# A minibinder against a PemK/MazF family toxin

An arginine flanked by serines sits in a loop at this binding site, on a type II toxin-antitoxin system PemK/MazF family toxin from Pirellulaceae. The site also takes in short strands and a largely hydrophobic helical patch. All structures and binding effects described here are computed, and none has been tested experimentally.

Target sequence: MPIKFHPGVGQVLYCDFDAGGFQPPEMVKSRPVIVLSRSNKSDICTVVPLSGTVPNPVLPHHHKINPDSLPQRVADKGEWWVKGDMIATVGFFRLDRVKEGRNHHGKRQYSTKKVSKADLLAVKMCVIHALCMNDLTSGQQ

Starting binder, 64 residues: NAFRAFQIVRGFALSNGNDKLLRELIRAAERLLRTGDDEEFLKDALKIMIKLFKASDEDDEDDQ

Backbone model:
């Protein structure tokens, strides 16, 4: 269920990058994301997706998120990496809360967890490095 | 490249609601169209992005 509130900076959500659209072969499952910016007037925000793929090589725009920064269900699925070049601005209709099971009355619970301040800074640095690498990577083509 | 940097910074400025920094980005893009100087634009975009992050940090600190 898409969010109907403006999320906090550093909050961990799921994002469906394929919503509204195309059939296979580009079946992109929902991915965990970290919120970097929120709108005060519109239903958009800027996020960075988490990747379960360990980068090889590890470059300056990559950062492994401390599992303690993540909701338990997200942390339990593996190691998560930020790749700063994957930053995207998305509508709220793509965003959903991370589930935390049900209470003893059967009511669905949701994570409100935000990444640590240290991890948030590292993510911002990954975006900065990605902007610089766009300049540097022009020679790799 | 310059186009990718423009998209990233524009998206952030829009999601932040920062009209001042969005106008600075547009002026930098207008200079790029006039001069063709991709490197100067990337420097401008980086400076704007740093200002956007600092503005976002102040909002985060006020979050009680």
């Amino acid at each position: 269920m898409p969010i109907k509130f403006h999320p906090g900076v550093g909050q961990v959500l799921y994002c469906d990058f394929d919503a509204g659209g195309f059939q296979p072969p580009e079946m992109v499952k929902s991915r965990p994301v970290i919120v970097l910016s929120r709108s005060n007037k519109s239903d958009i925000c800027t996020v960075v997706p988490l990747s379960g793929t360990v980068p090889n090589p590890v470059l300056p725009h990559h950062h492994k998120i401390n599992p303690d920064s993540l909701p338990q269900r997200v942390a339990d699925k593996g190691e998560w990496w930020v790749k700063g070049d994957m930053i995207a601005t998305v509508g709220f209709f793509r965003l959903d809360r991370v589930k935390e099971g049900r209470n003893h009355h059967g009511k669905r619970q949701y994570s409100t967890k935000k990444v640590s301040k240290a991890d948030l800074l590292a993510v911002k640095m990954c975006v900065i490095h990605a902007l610089c690498m766009n300049d540097l990577t022009s020679g790799q083509q | 490249n310059a186009f990718r940097a423009f998209q990233i910074v524009r998206g952030f400025a829009l999601s932040n609601g920062n009209d001042k920094l969005l106008r600075e980005l547009i002026r930098a893009a207008e200079r790029l169209l006039r001069t063709g100087d991709d490197e100067e634009f990337l420097k401008d975009a980086l400076k704007i992005m740093i200002k956007l992050f600092k503005a976002s940090d102040e909002d985060d600190e006020d979050d009680q």

The binder engages the target through its helices 1 and 3. Each mutant is compared with the baseline, the best design up to that point.

## Helix 1 and the interface rim

Leu14→Asn/Asp57→Asn is predicted to weaken binding. In helix 1, Asn14 rests against the target's Ile44, which leucine only grazes. In helix 3, Asn57 trades a salt bridge with the target's Lys124 for a hydrogen bond. Losing that charge pairing is a plausible cost, although the edits are not separated.

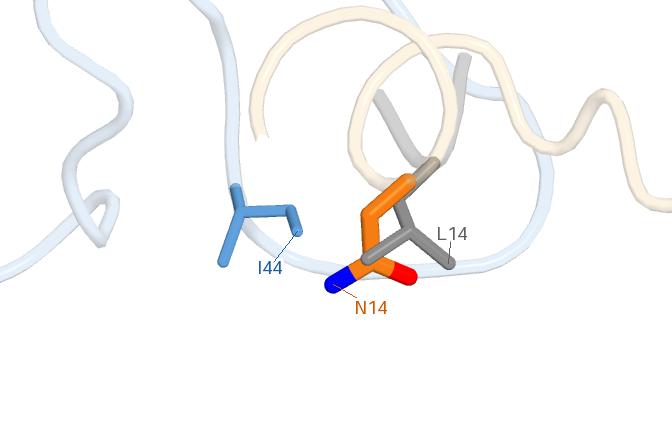
Leu14→Asn beside the target's Ile44, with the old side chain gray, the new one orange and target residues blue. In every panel, a dashed line is a polar contact in that particular model; the discussion ignores those that don't recur across predictions.

Asn1→Leu/Glu39→Lys comes out behind in the prediction. At the binder's N-terminus, slight contact with the target's Asn134 gives way to packing on Asp135 and Ser138, polar partners for a leucine. In helix 3, Lys39 removes a like-charge approach to Asp135 but finds no lasting partner. The contacts do not clearly explain the decline.

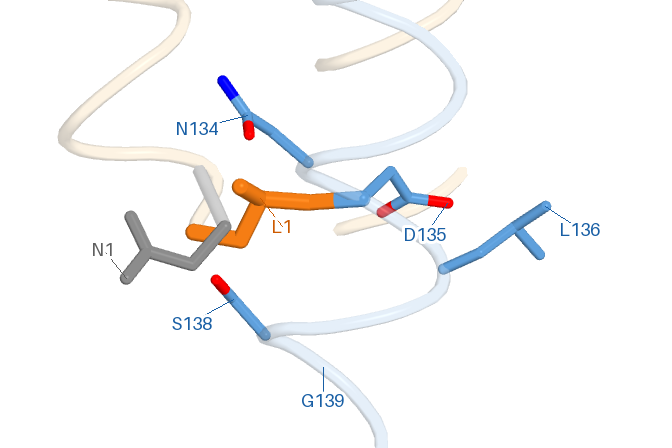
Asn1→Leu near target residues Asn134, Asp135 and Ser138.

Ser15→Gly/Met49→Gln is predicted to diminish binding sharply, and the mutant has no reliable bound arrangement. In the baseline, Ser15 hydrogen-bonds to the target's Ser37 and Thr46 while lying against Ile44 and Cys45, and Met49 covers the target's Leu131. Glycine removes the hydroxyl and glutamine puts a polar group at a hydrophobic contact, so either could be responsible.

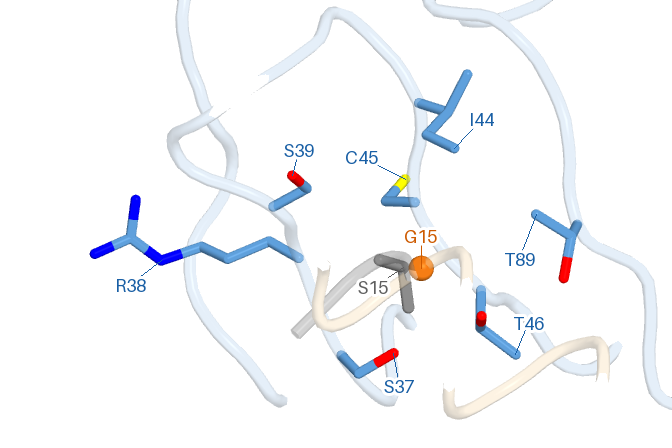
Ser15→Gly among target residues Ser37, Ile44, Cys45 and Thr46.

Asn16→Leu leaves predicted binding essentially unchanged. Asparagine only brushes the target's Ser37 and Arg38, whereas leucine sits against Ser37 and hydrogen-bonds through its backbone to Ser39. The binder's Asp60 also reaches the target's Val9, but Gly11 loses its backbone bond to the target's Thr46. These shifts may cancel, and the starting design remains the baseline.

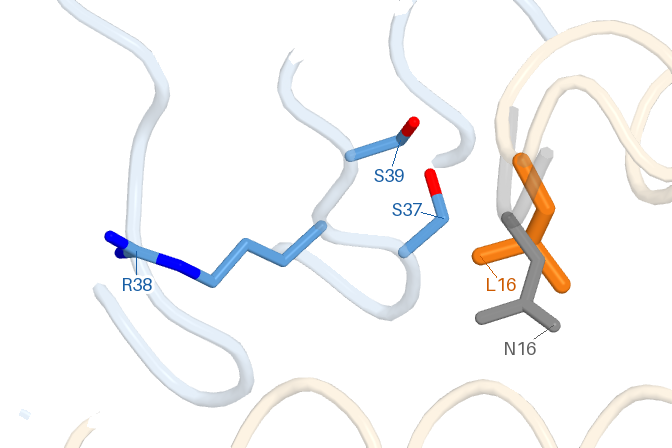
Asn16→Leu beside the target's Ser37, Arg38 and Ser39.

## The hydrophobic patch and its neighbors

Phe53→Trp underperforms in silico. Phenylalanine in helix 3 lies across the target's Lys124, Val127 and Ile128. Tryptophan keeps the first two and reaches Leu36 but leaves Ile128, while the binder's Arg4 gains a hydrogen bond to the backbone of the target's Ile87. The larger ring probably fits this helical surface less well.

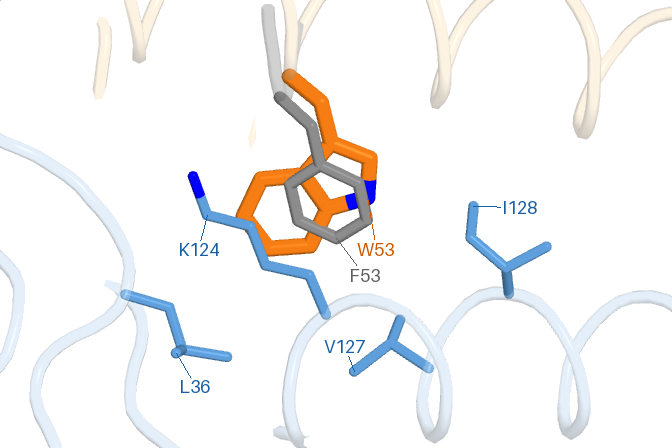
Phe53→Trp against target residues Leu36, Lys124, Val127 and Ile128.

For Arg4→Ile/Phe53→Val, the predicted effect is strongly negative, with no dependable docking position. Isoleucine cannot form the salt bridge that Arg4 makes from helix 1 to the target's Asp85. Valine is probably too short to cover Lys124, Val127 and Ile128 as phenylalanine does. The share due to each edit is unknown.

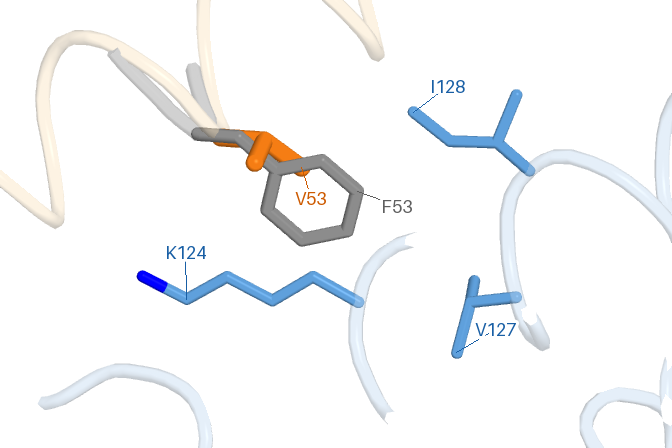
Phe53→Val facing the target's Lys124, Val127 and Ile128.

Ser15→Gly/Glu39→Ser is predicted to weaken binding, and its placement on the target is uncertain. Serine at binder position 39 removes the negative charge near the target's Asp135, but glycine again lacks the hydroxyl that bonds to Ser37 and Thr46. Both glycine mutants fall behind, which suggests a role for Ser15 without isolating it.

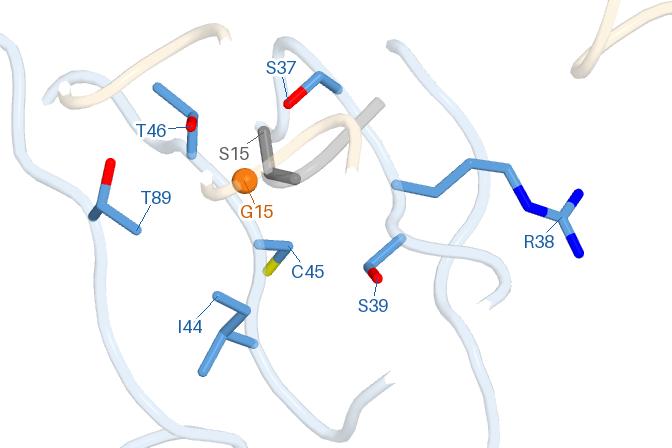
Ser15→Gly with the target's Ser37, Ile44, Cys45 and Thr46 nearby.

Ile8→Met/Phe12→Thr comes out level in the prediction. Methionine preserves isoleucine's hydrophobic contacts with the target's Ile87 and Leu131. Threonine gives up the ring's packing on Leu36, Ser37 and Thr46, but its backbone hydrogen-bonds to Ser37, and the binder's Arg4 bonds to the backbone of the target's Ile87. An aromatic ring at position 12 thus appears dispensable in this combination. Neither edit is kept.

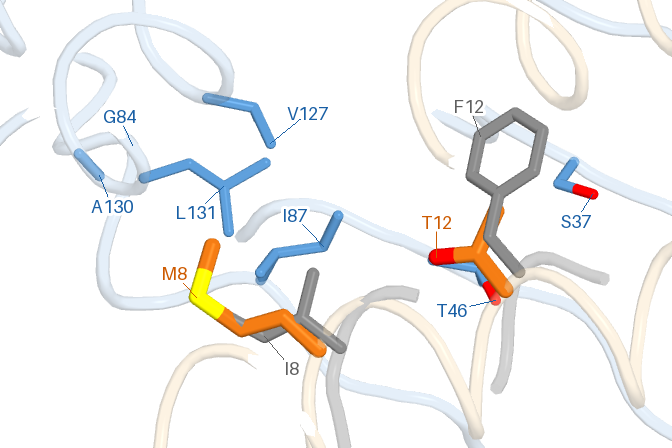
Phe12→Thr and Ile8→Met near target residues Ser37, Thr46, Ile87 and Leu131.

## The target's loop from Ser37 to Ser42

Asp60→Asn is predicted to boost binding. Near the end of helix 3, aspartate makes only marginal contact with the target's Val9. Asparagine settles against Gly8, Val9 and Arg38 and hydrogen-bonds to the Val9 backbone. The binder's Ser56 now engages the target's Ser37 and the Arg38 backbone, and Ser15 adds a backbone bond to Ser42, though Gly11 loses its bond to Thr46. A neutral amide may help this acidic stretch of the binder seat closely. This mutant becomes the baseline.

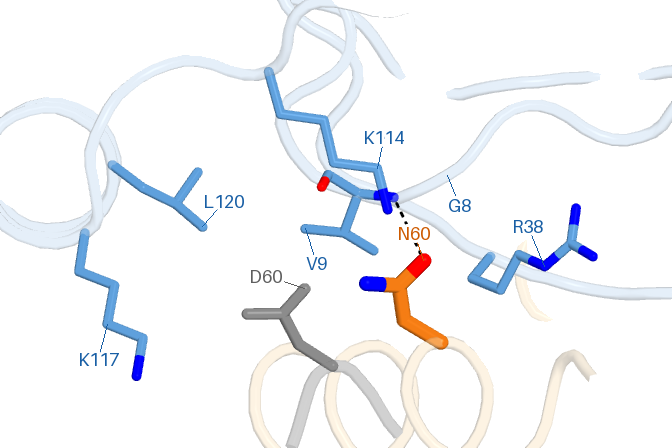
Asp60→Asn near the target's Gly8, Val9, Arg38 and Lys114.

Arg4→Ile/Ser15→Tyr falls far behind in the prediction and yields no trustworthy complex. In this baseline, Arg4 hydrogen-bonds to the backbone of the target's Asp85, which an isoleucine side chain cannot do. Tyrosine retains a hydroxyl, but on a bulky ring that probably cannot fit where Ser15 meets Ser37, Ile44, Cys45 and Thr46.

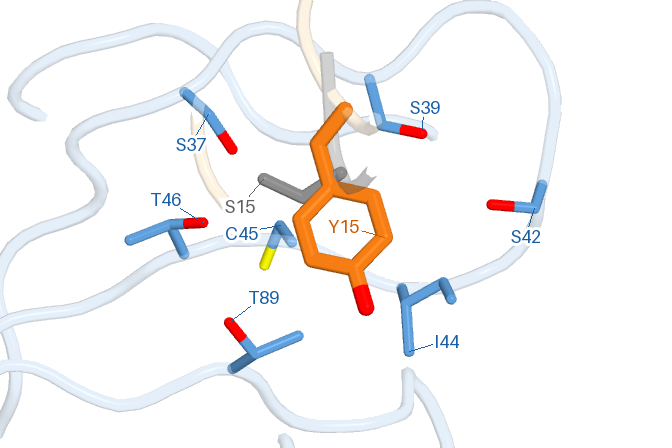
Ser15→Tyr among target residues Ser37, Ser42, Ile44, Cys45 and Thr46.

Asp59→Glu outperforms the baseline in silico. Both acids lie against the target's Arg38, but glutamate also touches Ser39 and hydrogen-bonds to Asn40, suggesting that its extra methylene supplies useful reach from helix 3. The binder's Ser56 gains contact with Arg38, Asn60 loses contact with the target's Gly8, and the backbone bond to Ser42 passes from Ser15 to Leu14. Glu59 is carried forward alongside Asn60.

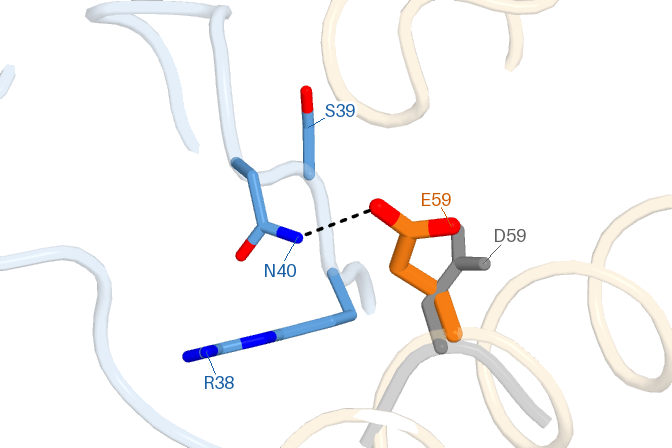
Asp59→Glu beside the target's Arg38, Ser39 and Asn40.

Leu14→Met/Ser15→Thr is predicted to weaken binding substantially. Met14 loses the backbone bond to the target's Ser42. Thr15 retains the Thr46 hydrogen bond and the packing on Ile44 and Cys45, but touches Ser37 without bonding to it. The binder's Asn16 and Ser56 both lose their bonds to the Arg38 backbone, and Ser56 leaves Ser37. New contacts from the binder's Leu46 and Met49 to the target's Cys132 and Ile128, respectively, do not compensate. Threonine's added methyl may push the loop away, though Met14 could also contribute.

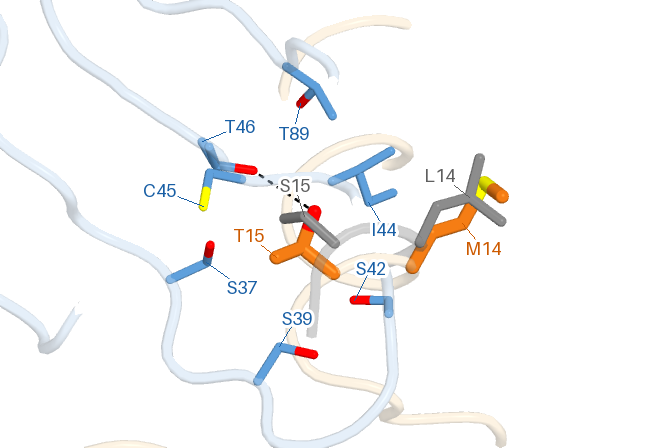
Ser15→Thr and Leu14→Met near target residues Ser37, Ser42, Ile44 and Thr46.

## The contact faces of helices 1 and 3

The predicted effect of Phe12→Tyr/Met49→Val is markedly negative, and no convincing binding mode emerges. Tyrosine adds a hydroxyl to a ring already set against the target's Leu36, Ser37 and Thr46. Valine is shorter than methionine, less suited to a helix, and may fail to reach Leu131. Crowding at one position or a gap at the other could account for the loss.

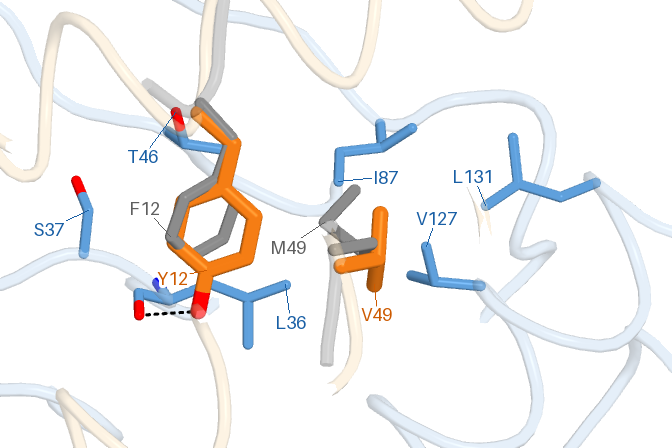
Phe12→Tyr and Met49→Val near the target's Leu36, Ser37, Thr46 and Leu131.

Gln7→Arg makes no appreciable difference to predicted binding. Neither side chain holds a contact with the target, so the added charge in helix 1 has no evident partner. Elsewhere, the binder's Arg4 bonds to the backbone of the target's Ala130, its Val9 meets Leu131, and its Asn60 regains Gly8, without net benefit. The baseline keeps glutamine.

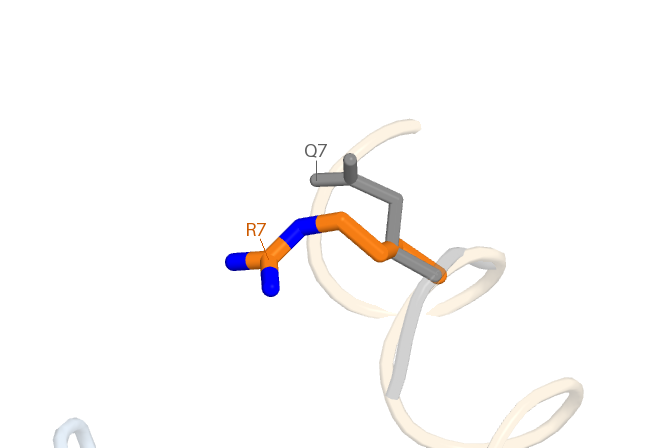
Gln7→Arg, with no target residue close enough to be drawn.

Leu14→Pro is predicted to diminish binding severely, leaving the binder without a credible pose. Leu14 contributes a backbone hydrogen bond to the target's Ser42. Proline lacks an amide hydrogen and tends to kink helices, so it probably distorts the segment that presents both this bond and the neighboring Ser15.

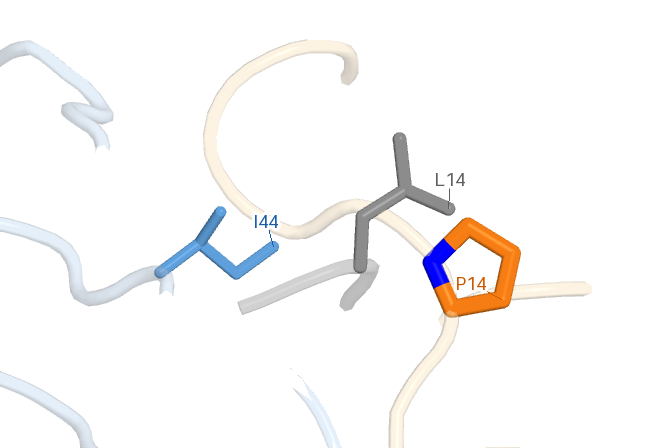
Leu14→Pro beside the target's Ile44.

Asn60→Asp/Asp63→Asn comes out ahead in the prediction and is adopted. The restored Asp60 keeps the contacts with the target's Val9 and Arg38, including the Val9 backbone bond, and adds packing on Gly8 and salt bridges to Arg38 and Lys114. Asn63 still lies against Arg38 but gives up aspartate's salt bridge to it and a hydrogen bond to Asn40. Since Asp60→Asn was favorable earlier, the value of a charge here seems to depend on its neighbors. With Glu59 present and position 63 neutral, Asp60 may be better placed to pair with the basic residues, although neither edit is isolated.

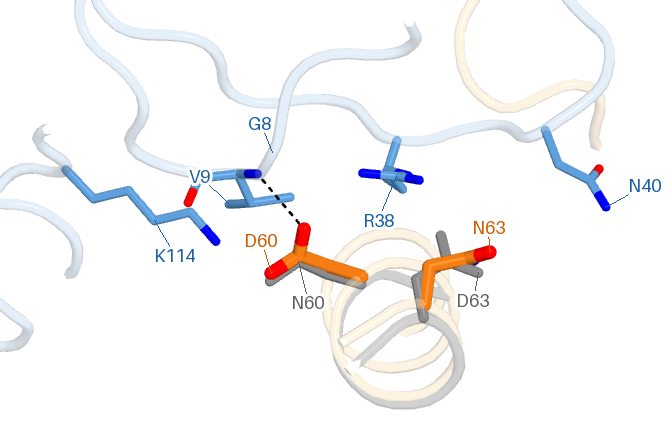
Asn60→Asp and Asp63→Asn near target residues Val9, Arg38, Asn40 and Lys114.

## What the target favors

The best design overall is this last mutant, which differs from the start only by Asp59→Glu/Asp63→Asn. It comes out far ahead of the starting design in the prediction, with a confidently modeled interface.

Final binder: NAFRAFQIVRGFALSNGNDKLLRELIRAAERLLRTGDDEEFLKDALKIMIKLFKASDEEDEDNQ

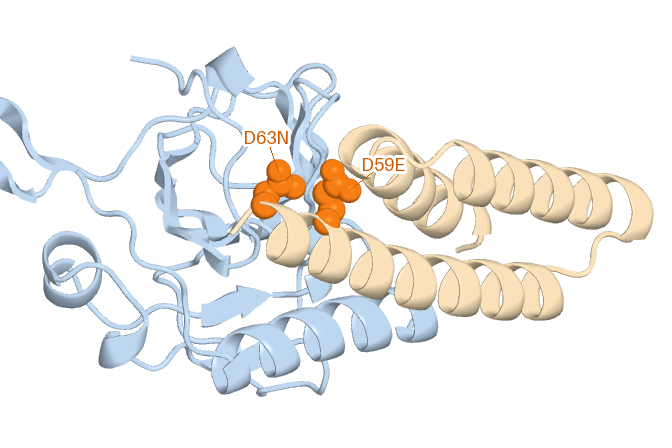
The final complex, with the target pale blue, the binder pale orange and side chains that differ from the start as orange spheres.

The predictions favor hydrophobic coverage of the target's Ile87, Val127, Ile128 and Leu131, supplied by binder residues Ile8, Leu46, Met49 and Phe53. Phenylalanine is preferred over tryptophan at position 53, while methionine at 8 is tolerated together with threonine at 12. Around this patch, the modeled interface uses Arg4 to bond to the target's backbone at Asp85 and Ile87, and an acid at 57 to pair with Lys124.

Against the target's Ser37 and Thr46, the predictions favor a small hydroxyl side chain, Ser15, on an unbroken helix. Proline at 14 is best avoided. Mutants that replace Ser15, Met49 or Arg4 all fare worse, though always with a second edit present.

The predicted gains all come from the binder's C-terminal end, facing the target's Arg38, Val9 and Lys114. There the favored arrangement is Ser56 bonding to the loop backbone, the longer acid at 59, aspartate at 60 and a neutral amide at 63. The placement of negative charge appears to matter more than its amount.